# Fitting a nanobody to alpha-ribazole phosphatase CobZ

The target, CobZ from Methanomicrobia (possibly a single domain of it): MKLSDATLAEKTDNPDKIDRRSDHDIKEILADMGLSEEVLLSTAMELYVPHPGIETREKAEAVFRHELDVALSDPNVCILIYSGIQLEEAGKAGKLPNLSKDSYDRDLTFLICDEVLGMSIATYIAGYKGTFEFVRFDKKKPGVLKELGPFMDDVIAALIGGVSSNMYTRAGV

The starting nanobody: QLQLVESGGGLVQAGGSMRLSCAASRNIRSYSTGWHRQAPGKQRELVAKISVFKETYADSVKGRFTISRDNTKNTVYLQMNSLKVEDTAVYYCAAIDFATYESYWGQGTQVTVSS

Folding the sequences together gives this model.
Amino acid sequence: MKLSDATLAEKTDNPDKIDRRSDHDIKEILADMGLSEEVLLSTAMELYVPHPGIETREKAEAVFRHELDVALSDPNVCILIYSGIQLEEAGKAGKLPNLSKDSYDRDLTFLICDEVLGMSIATYIAGYKGTFEFVRFDKKKPGVLKELGPFMDDVIAALIGGVSSNMYTRAGV
Amino acid sequence: QLQLVESGGGLVQAGGSMRLSCAASRNIRSYSTGWHRQAPGKQRELVAKISVFKETYADSVKGRFTISRDNTKNTVYLQMNSLKVEDTAVYYCAAIDFATYESYWGQGTQVTVSS
């Protein structure tokens, strides 16, 4: 199932029964944290590689913005990203189950659930190809990724990795 | 433009405490904000920084200094405990815009730790 085929846009024929407006717009939540579209874009473009259909940075940026909008129109993607936000807030507050605040602050080398979450997000957005881009962003940590906490660095790497994978796929068409 | 104004510096005896404040001219939630210091003849160095994601401290101040931020007052604080003579420096408030990577700096406040 393609991400775009499953969007809530397919349910707009009865809009007054579904209030699609939300005070919980993921794009606004991310921007409020410093993760605006411009920040996500500039981070993604640090690893951009020229490709047929996106031979220039300008073309790549246009395709990336489009694919990002598609991904963030899917509530599944939005809720998965939101879960990472909540997990990181809970970790900073010492409220994660079975993990002390001291351990969260000082030693997370044994923790892999953040990577599992990131892999799931990347796979949902772009299938197995998304996971390759997720790994690339997670290892290199370009731009804002090096400033993020343990859950958010994986979540955002997965988002921009999956979107970048779709950018290359879309451009090849 | 983001403007940053430091306050709270001065003279303190070794072993004492001091709290620096940095008032920002607008909301700083989306910035990485923090403190750098420069001792005479030394290069400016990071002391601590804070964002919505995490706090970072220089090794030389861990356990003695605490950074915090009050987003409702657009203010960043540096609580400095167990002060040492080597902490003597001009302390600068700084903010980094994630979108542009541009740095914004305050004017600095002198901290002098006497033995």

The site on CobZ spans helices and loops. It mixes nonpolar residues, such as Met33, Leu35, Val39, Val144 and Leu148, with acidic ones, such as Asp32, Glu46, Glu147 and Asp153.

Every structure and outcome here is a computed prediction, not a measurement. Each trial edits the running best, initially the starting nanobody. Residues are numbered sequentially along each chain, not by an antibody scheme.

## CDR1 and the neighbouring binding loops

Does Arg29Asn help, hurt or make no difference? It hurts predicted binding. The edit trades a long, positive CDR1 side chain for a short, neutral amide. Neither the starting nanobody nor the variant can be placed reliably on CobZ, so contacts cannot explain the result.

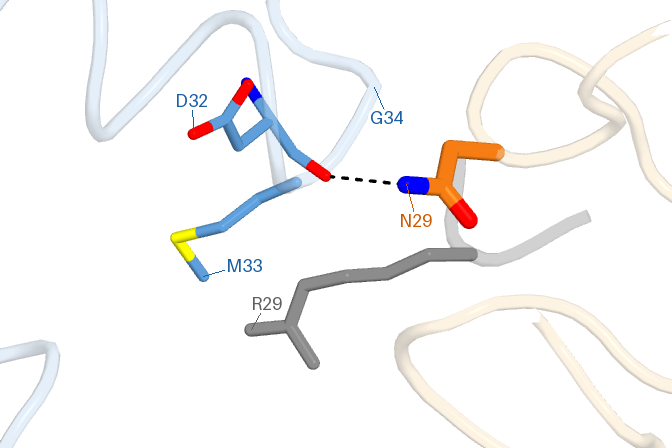
Arg29Asn, with the old side chain in gray, the new one in orange, and target Asp32, Met33 and Gly34 in blue. Each close-up shows one of several predicted models, with close polar atoms joined by dashes; the description keeps to bonds found in a majority of the models.

Do Arg29Gly, Ser30Lys and Phe53Tyr disrupt association with the target? Yes, predicted association weakens. The positive charge moves one place along CDR1 and a CDR2 ring gains a hydroxyl, but no dependable binding mode emerges.

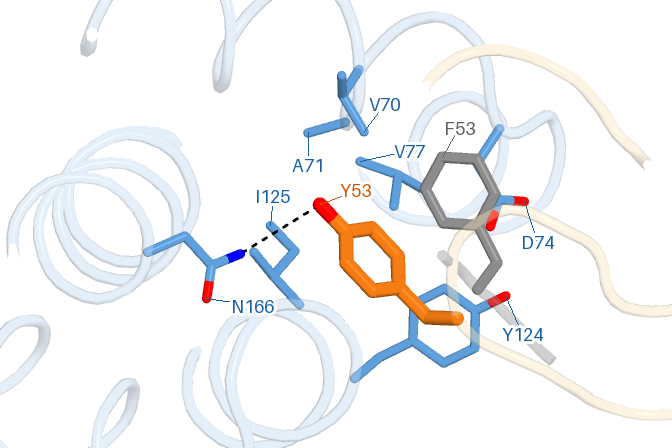
Phe53Tyr with target Asp74, Val77 and Tyr124, the old binder overlaid on the new pose.

What is the predicted effect of Arg29Lys, Ser32Arg and Ser51Arg on binding? Negative. Two small serines become bulky cations, yet even against a target rich in acidic residues, the binder's placement stays uncertain.

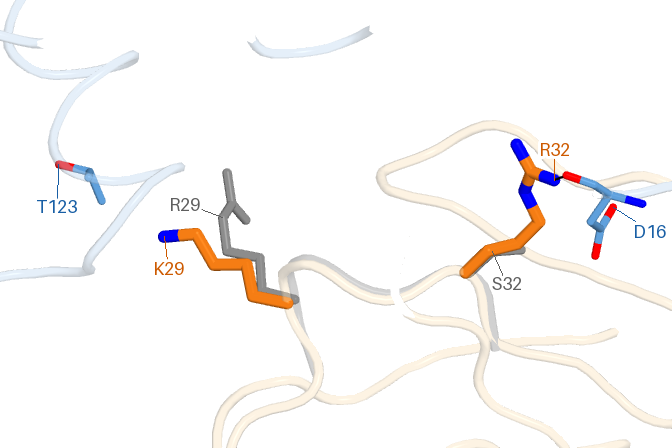
Arg29Lys and Ser32Arg with target Asp16 and Thr123, the old binder overlaid on the new pose.

Would you keep the Arg29Met variant or drop it? Drop it; modelled binding suffers. Methionine retains much of arginine's length without its charge, but there are no trustworthy contacts to show why that matters.

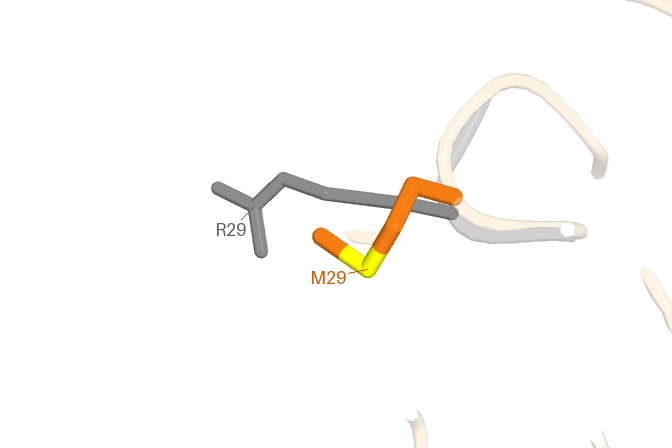
Arg29Met, the old binder overlaid on the new pose, with no target residue close enough to draw.

Is binding diminished with Ser32Asp, Phe98Arg and Tyr101Arg? Yes, in the prediction it is. CDR1 gains an acid, and two CDR3 aromatics become arginines. Losing the rings may remove useful packing surface, though neither design has a clear pose to support that inference.

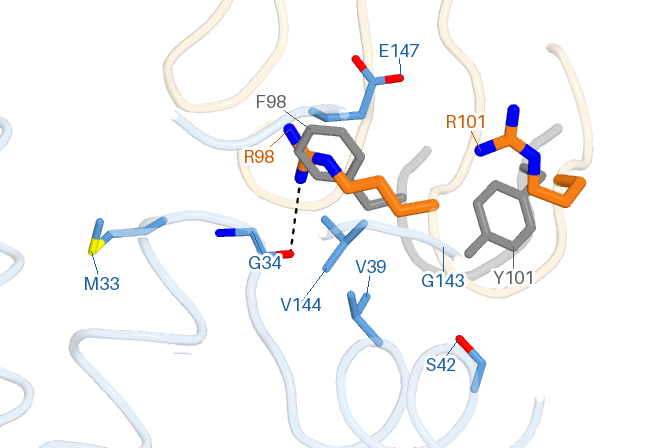
Phe98Arg and Tyr101Arg with target Val39, Ser42, Val144 and Glu147.

How would you rate Arg29Phe, Ser30Lys and Phe98Trp: helpful, harmful or neutral? Harmful to predicted binding. Extra aromatic bulk in two loops and a relocated positive charge leave the binding mode unresolved. The starting nanobody remains the running best.

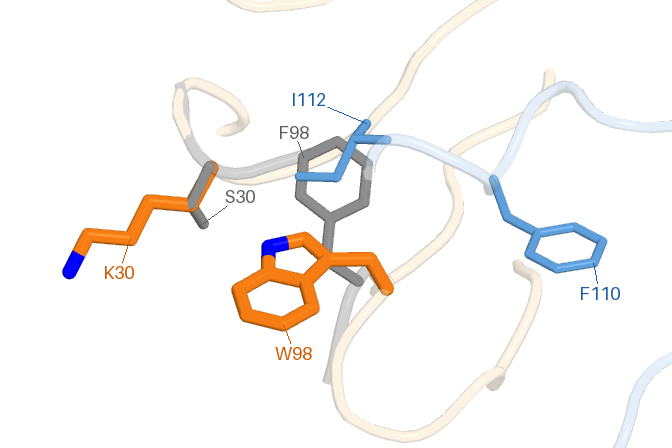
Phe98Trp and Ser30Lys with target Phe110 and Ile112, the old binder overlaid on the new pose.

Do Ser30Glu, Ser32Ala and Val52Ile disrupt association? No, they are predicted to promote it, and the binder now takes a defined pose. Its Glu30 lies against target Gly34 and Val39 and hydrogen-bonds to Ser36, while its Ala32 just grazes target Glu147.

In CDR2, Ile52 nestles among target Met33, Gly34, Leu35 and Leu148. One carbon larger than valine, isoleucine plausibly fills this nonpolar patch better, although no single edit can take the credit. All three carry forward.

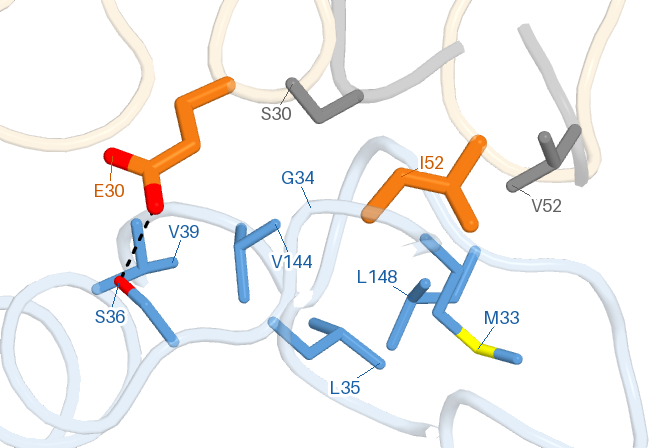
Val52Ile and Ser30Glu with target Met33, Gly34, Leu35, Ser36, Val39 and Leu148.

## The loops around target Val144, Glu147 and Leu148

What effect do Arg29Lys, Glu55Asp and Phe98Ile have on binding? A strongly negative one is predicted. In the running best, Arg29 forms a salt bridge with target Asp32, Glu55 brushes target Lys92, and Phe98 rests on target Val144 and Glu147. Each replacement keeps the charge or nonpolar character but is smaller, and the pose becomes unreliable, suggesting that reach and shape matter.

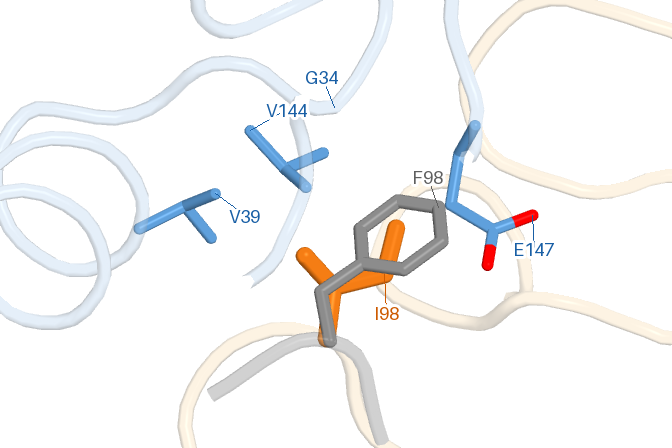
Phe98Ile overlaid on the earlier pose, with target Val39, Val144 and Glu147.

Would you keep or drop a variant with Ser51Arg, Phe53Tyr and Tyr101Ser? Drop it; predicted binding suffers badly. Beforehand, binder Ser51 hydrogen-bonds to target Glu147, Phe53 touches a patch including target Met33 and Leu148, and Tyr101 hydrogen-bonds to target Glu46 and the Gly143 backbone. The variant has no settled placement. Arginine may crowd position 51, and serine is probably too short to replace the tyrosine's bonds.

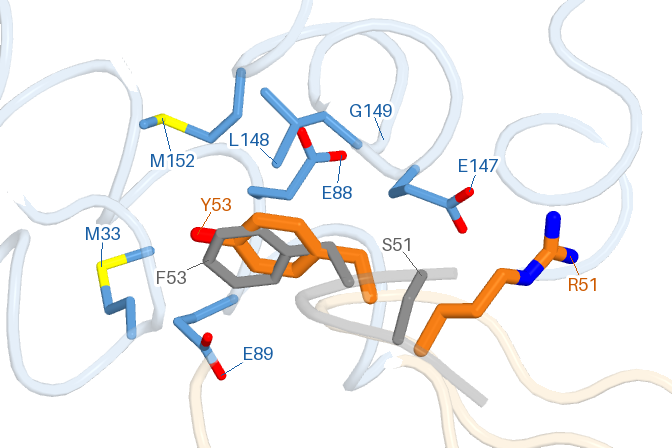
Phe53Tyr and Ser51Arg with target Met33, Glu88, Glu147, Leu148 and Met152.

Is binding diminished in the Phe53Gly variant? No, predicted binding is enhanced. The ring's contacts with target Met33, Glu88, Lys92, Leu148 and Met152 give way to a hydrogen bond between the backbones of binder Gly53 and target Glu147. Glycine's small size and flexibility may let CDR2 approach closely enough to pair main chains, apparently outweighing the lost packing. The edit joins the running best.

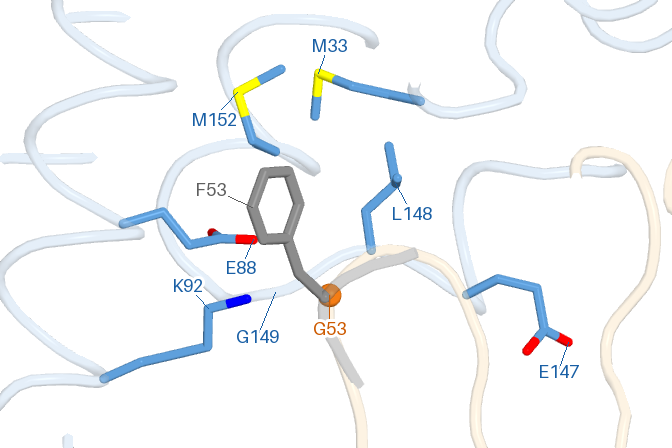
Phe53Gly with target Met33, Glu88, Lys92, Glu147, Leu148 and Met152.

Does Lys54Arg help, hurt or come out neutral? It is about neutral for modelled binding. Both positive residues hydrogen-bond to the backbone of target Lys146, while packing shifts from target Leu148 to Glu147. This looks like an even trade, and the running best keeps its lysine.

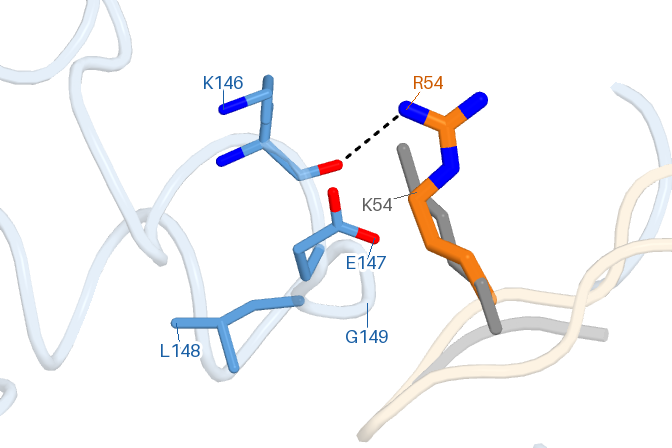
Lys54Arg with target Lys146, Glu147, Leu148 and Gly149.

## Across the face formed by all three loops

Do Glu30Ile, Gly53Ile and Tyr101Pro disrupt association? Yes, severely, according to the prediction, and no reliable pose remains. Binder Ile30 cannot replace glutamate's hydrogen bond to target Ser36, and a branched Ile53 may obstruct backbone pairing with target Glu147. Proline lacks the aromatic ring and hydroxyl of Tyr101, which engages target Glu46 and Gly143. Any of these could contribute.

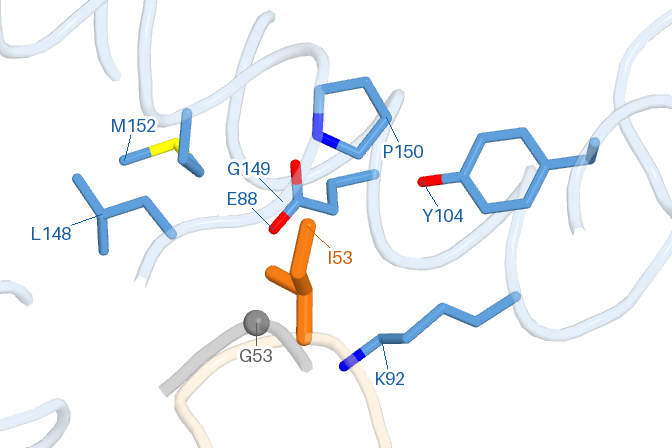
Gly53Ile overlaid on the earlier pose, with target Glu88, Lys92, Leu148 and Met152.

In brief, how do Arg29Ile, Ile52Phe and Tyr101Ile affect predicted binding? Very negatively. The binder's placement becomes uncertain once it gives up Arg29 beside target Asp32 and Tyr101 beside target Glu46, two acids that isoleucine cannot complement. Phenylalanine at 52 is still nonpolar, but may be too bulky for the space by target Met33, Leu35 and Leu148.

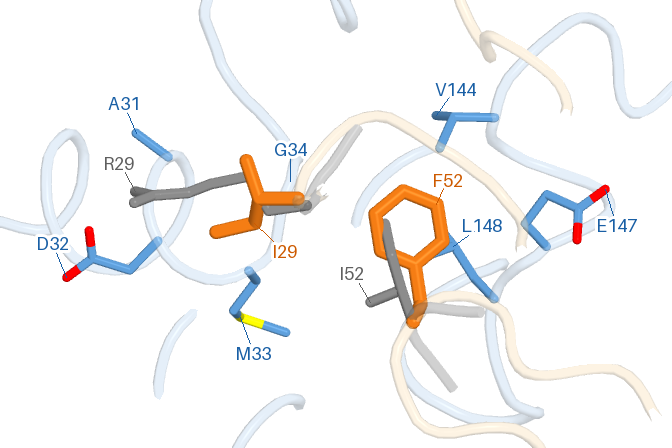
Ile52Phe and Arg29Ile overlaid on the earlier pose, with target Asp32, Met33, Gly34 and Leu148.

Is a variant with Glu30Ile, Lys54Arg and Phe98Asp one to keep or to drop? Drop it; computed binding falls steeply, leaving no credible pose. Lys54Arg is neutral alone, so suspicion falls on the other two edits. Binder position 30 again loses the group that bonds to target Ser36. Asp98 would put a negative charge where the ring covers target Val39, Val144 and the like-charged Glu147.

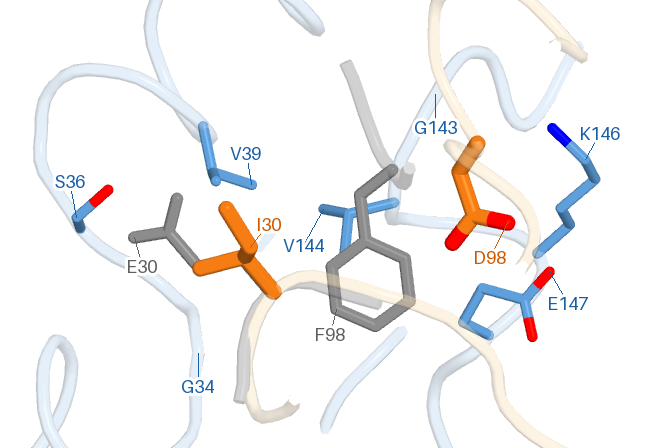
Phe98Asp and Glu30Ile overlaid on the earlier pose, with target Ser36, Val39, Val144 and Glu147.

Is binding diminished with Ile52Met, Gly53His and Tyr101His? Yes, predicted binding is greatly diminished, although a pose persists. Binder Met52 keeps target Met33 but loses Gly34, Leu35 and Leu148. Binder His53 now lies against target Met33, Leu35 and Leu148 and bonds to the Met33 backbone, and both new CDR2 residues bond through their backbones to target Lys92.

Meanwhile, binder position 53 loses its backbone pairing with target Glu147, and Ser51 loses a hydrogen bond and packing there too. Binder His101 still bonds to target Glu46, but no longer to the Gly143 backbone. The new contacts seem a poor substitute for the old.

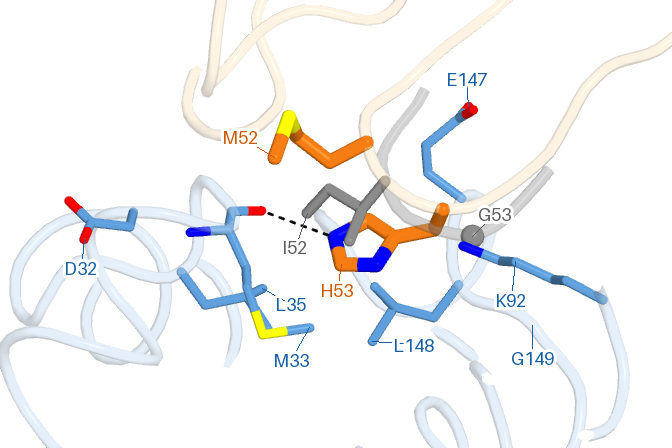
Ile52Met and Gly53His with target Met33, Leu35, Lys92, Glu147 and Leu148.

## The surroundings of target Glu147

How would you rate Ser51Gly, Lys54Arg and Ile96Thr: helpful, harmful or neutral? Helpful to predicted binding, and all three carry forward. Binder Gly51 gives up serine's hydrogen bonds to target Glu147, but Ile52 and Arg54 now pair their backbones with that residue's. In place of lysine's bond to target Lys146, Arg54 also bonds to the target's Leu148 backbone and forms a salt bridge with Asp153. Binder position 96 makes no lasting target contact before or after.

Since Lys54Arg alone is neutral, glycine may be letting the loop settle differently, though the contributions are not separated.

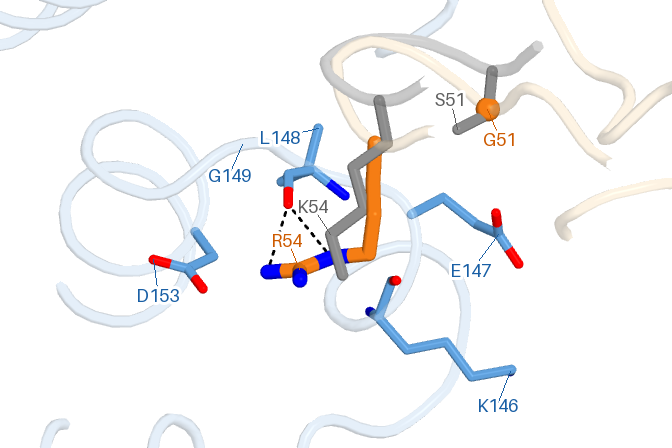
Lys54Arg and Ser51Gly with target Lys146, Glu147, Leu148 and Asp153.

Do Glu30Asp, Ala32Val and Phe98His disrupt association? Yes, modelled association is heavily disrupted, and the pose is no longer dependable. The shorter binder Asp30 may not reach target Ser36, and valine may crowd the spot where binder Ala32 now sits against target Glu147. Histidine, smaller and more polar than phenylalanine, probably suits target Val39 and Val144 less well.

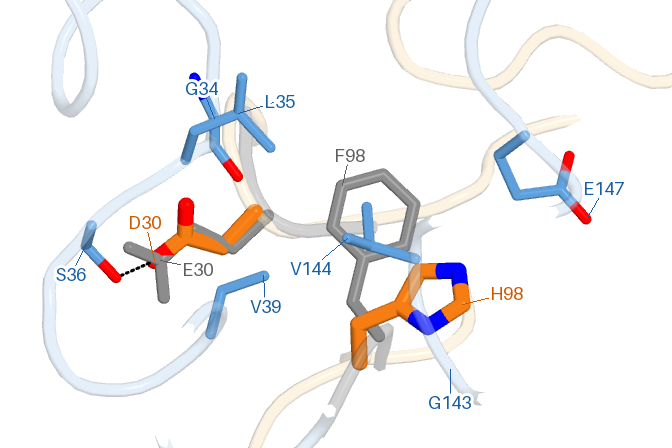
Phe98His and Glu30Asp with target Ser36, Val39, Val144 and Glu147.

What is the predicted effect of Thr56Asp on binding? Neutral, so the running best keeps threonine. Neither residue touches the target consistently. Nearby, however, binder Arg54 loses its salt bridge with target Asp153 and its bonds to the Glu147 and Leu148 backbones. The contacts do not explain why this costs so little, which cautions against treating those bonds as essential.

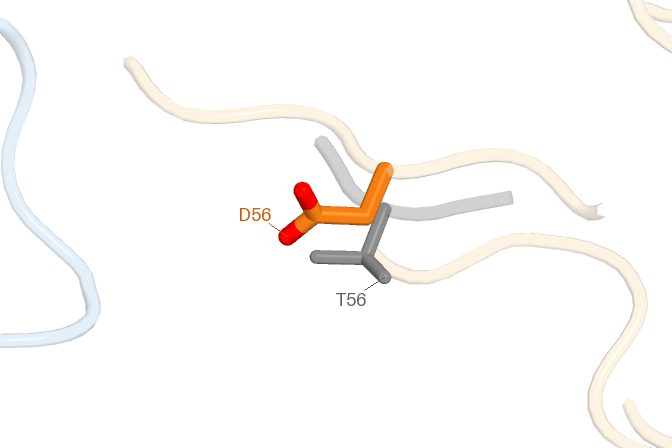
Thr56Asp, with no target residue close enough to draw.

## The interface as a whole

The overall best design carries Ser30Glu, Ser32Ala, Ser51Gly, Val52Ile, Phe53Gly, Lys54Arg and Ile96Thr. It is predicted to bind far better than the starting nanobody, with moderate confidence in the modelled interface.

Its sequence: QLQLVESGGGLVQAGGSMRLSCAASRNIREYATGWHRQAPGKQRELVAKIGIGRETYADSVKGRFTISRDNTKNTVYLQMNSLKVEDTAVYYCAATDFATYESYWGQGTQVTVSS

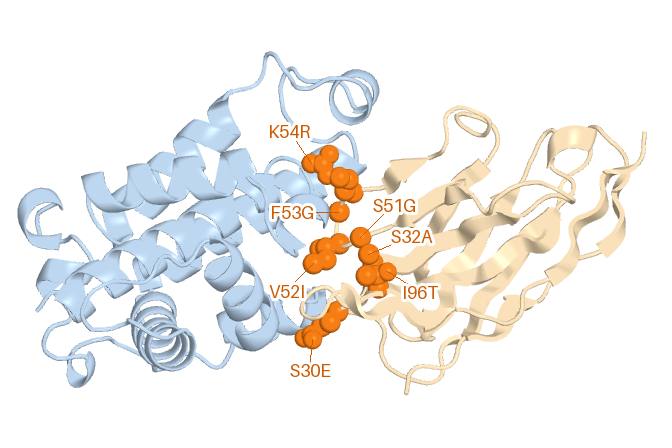
The final complex, with the target in pale blue, the binder in pale orange, and side chains that differ from the start as orange spheres.

The predictions favor a CDR2 whose backbone, at positions 52 to 54, lies against target Glu147. Glycine at 53 is the only edit shown to help alone. Isoleucine at 52 suits the target's Met33, Leu35 and Leu148 patch, while binder Lys49 forms a salt bridge with target Glu147. Binder Gly51 and Arg54 are supported only in combination with Thr96.

In CDR1, the favored residues are arginine at 29 beside target Asp32, glutamate at 30 reaching target Ser36, and a small alanine at 32. In CDR3, they are phenylalanine at 98 over target Val39 and Val144, and tyrosine at 101 bonding to target Glu46 and Gly143. Between them, the binder's Ala99 backbone bonds to target Ser42.

The predictions disfavor designs with bulky residues at binder positions 32, 51 or 53, a different shape at 52, shorter or nonpolar residues at 29 and 30, or replacements for the two CDR3 rings. Most of those edits come in groups, so each warning is an inference about its position.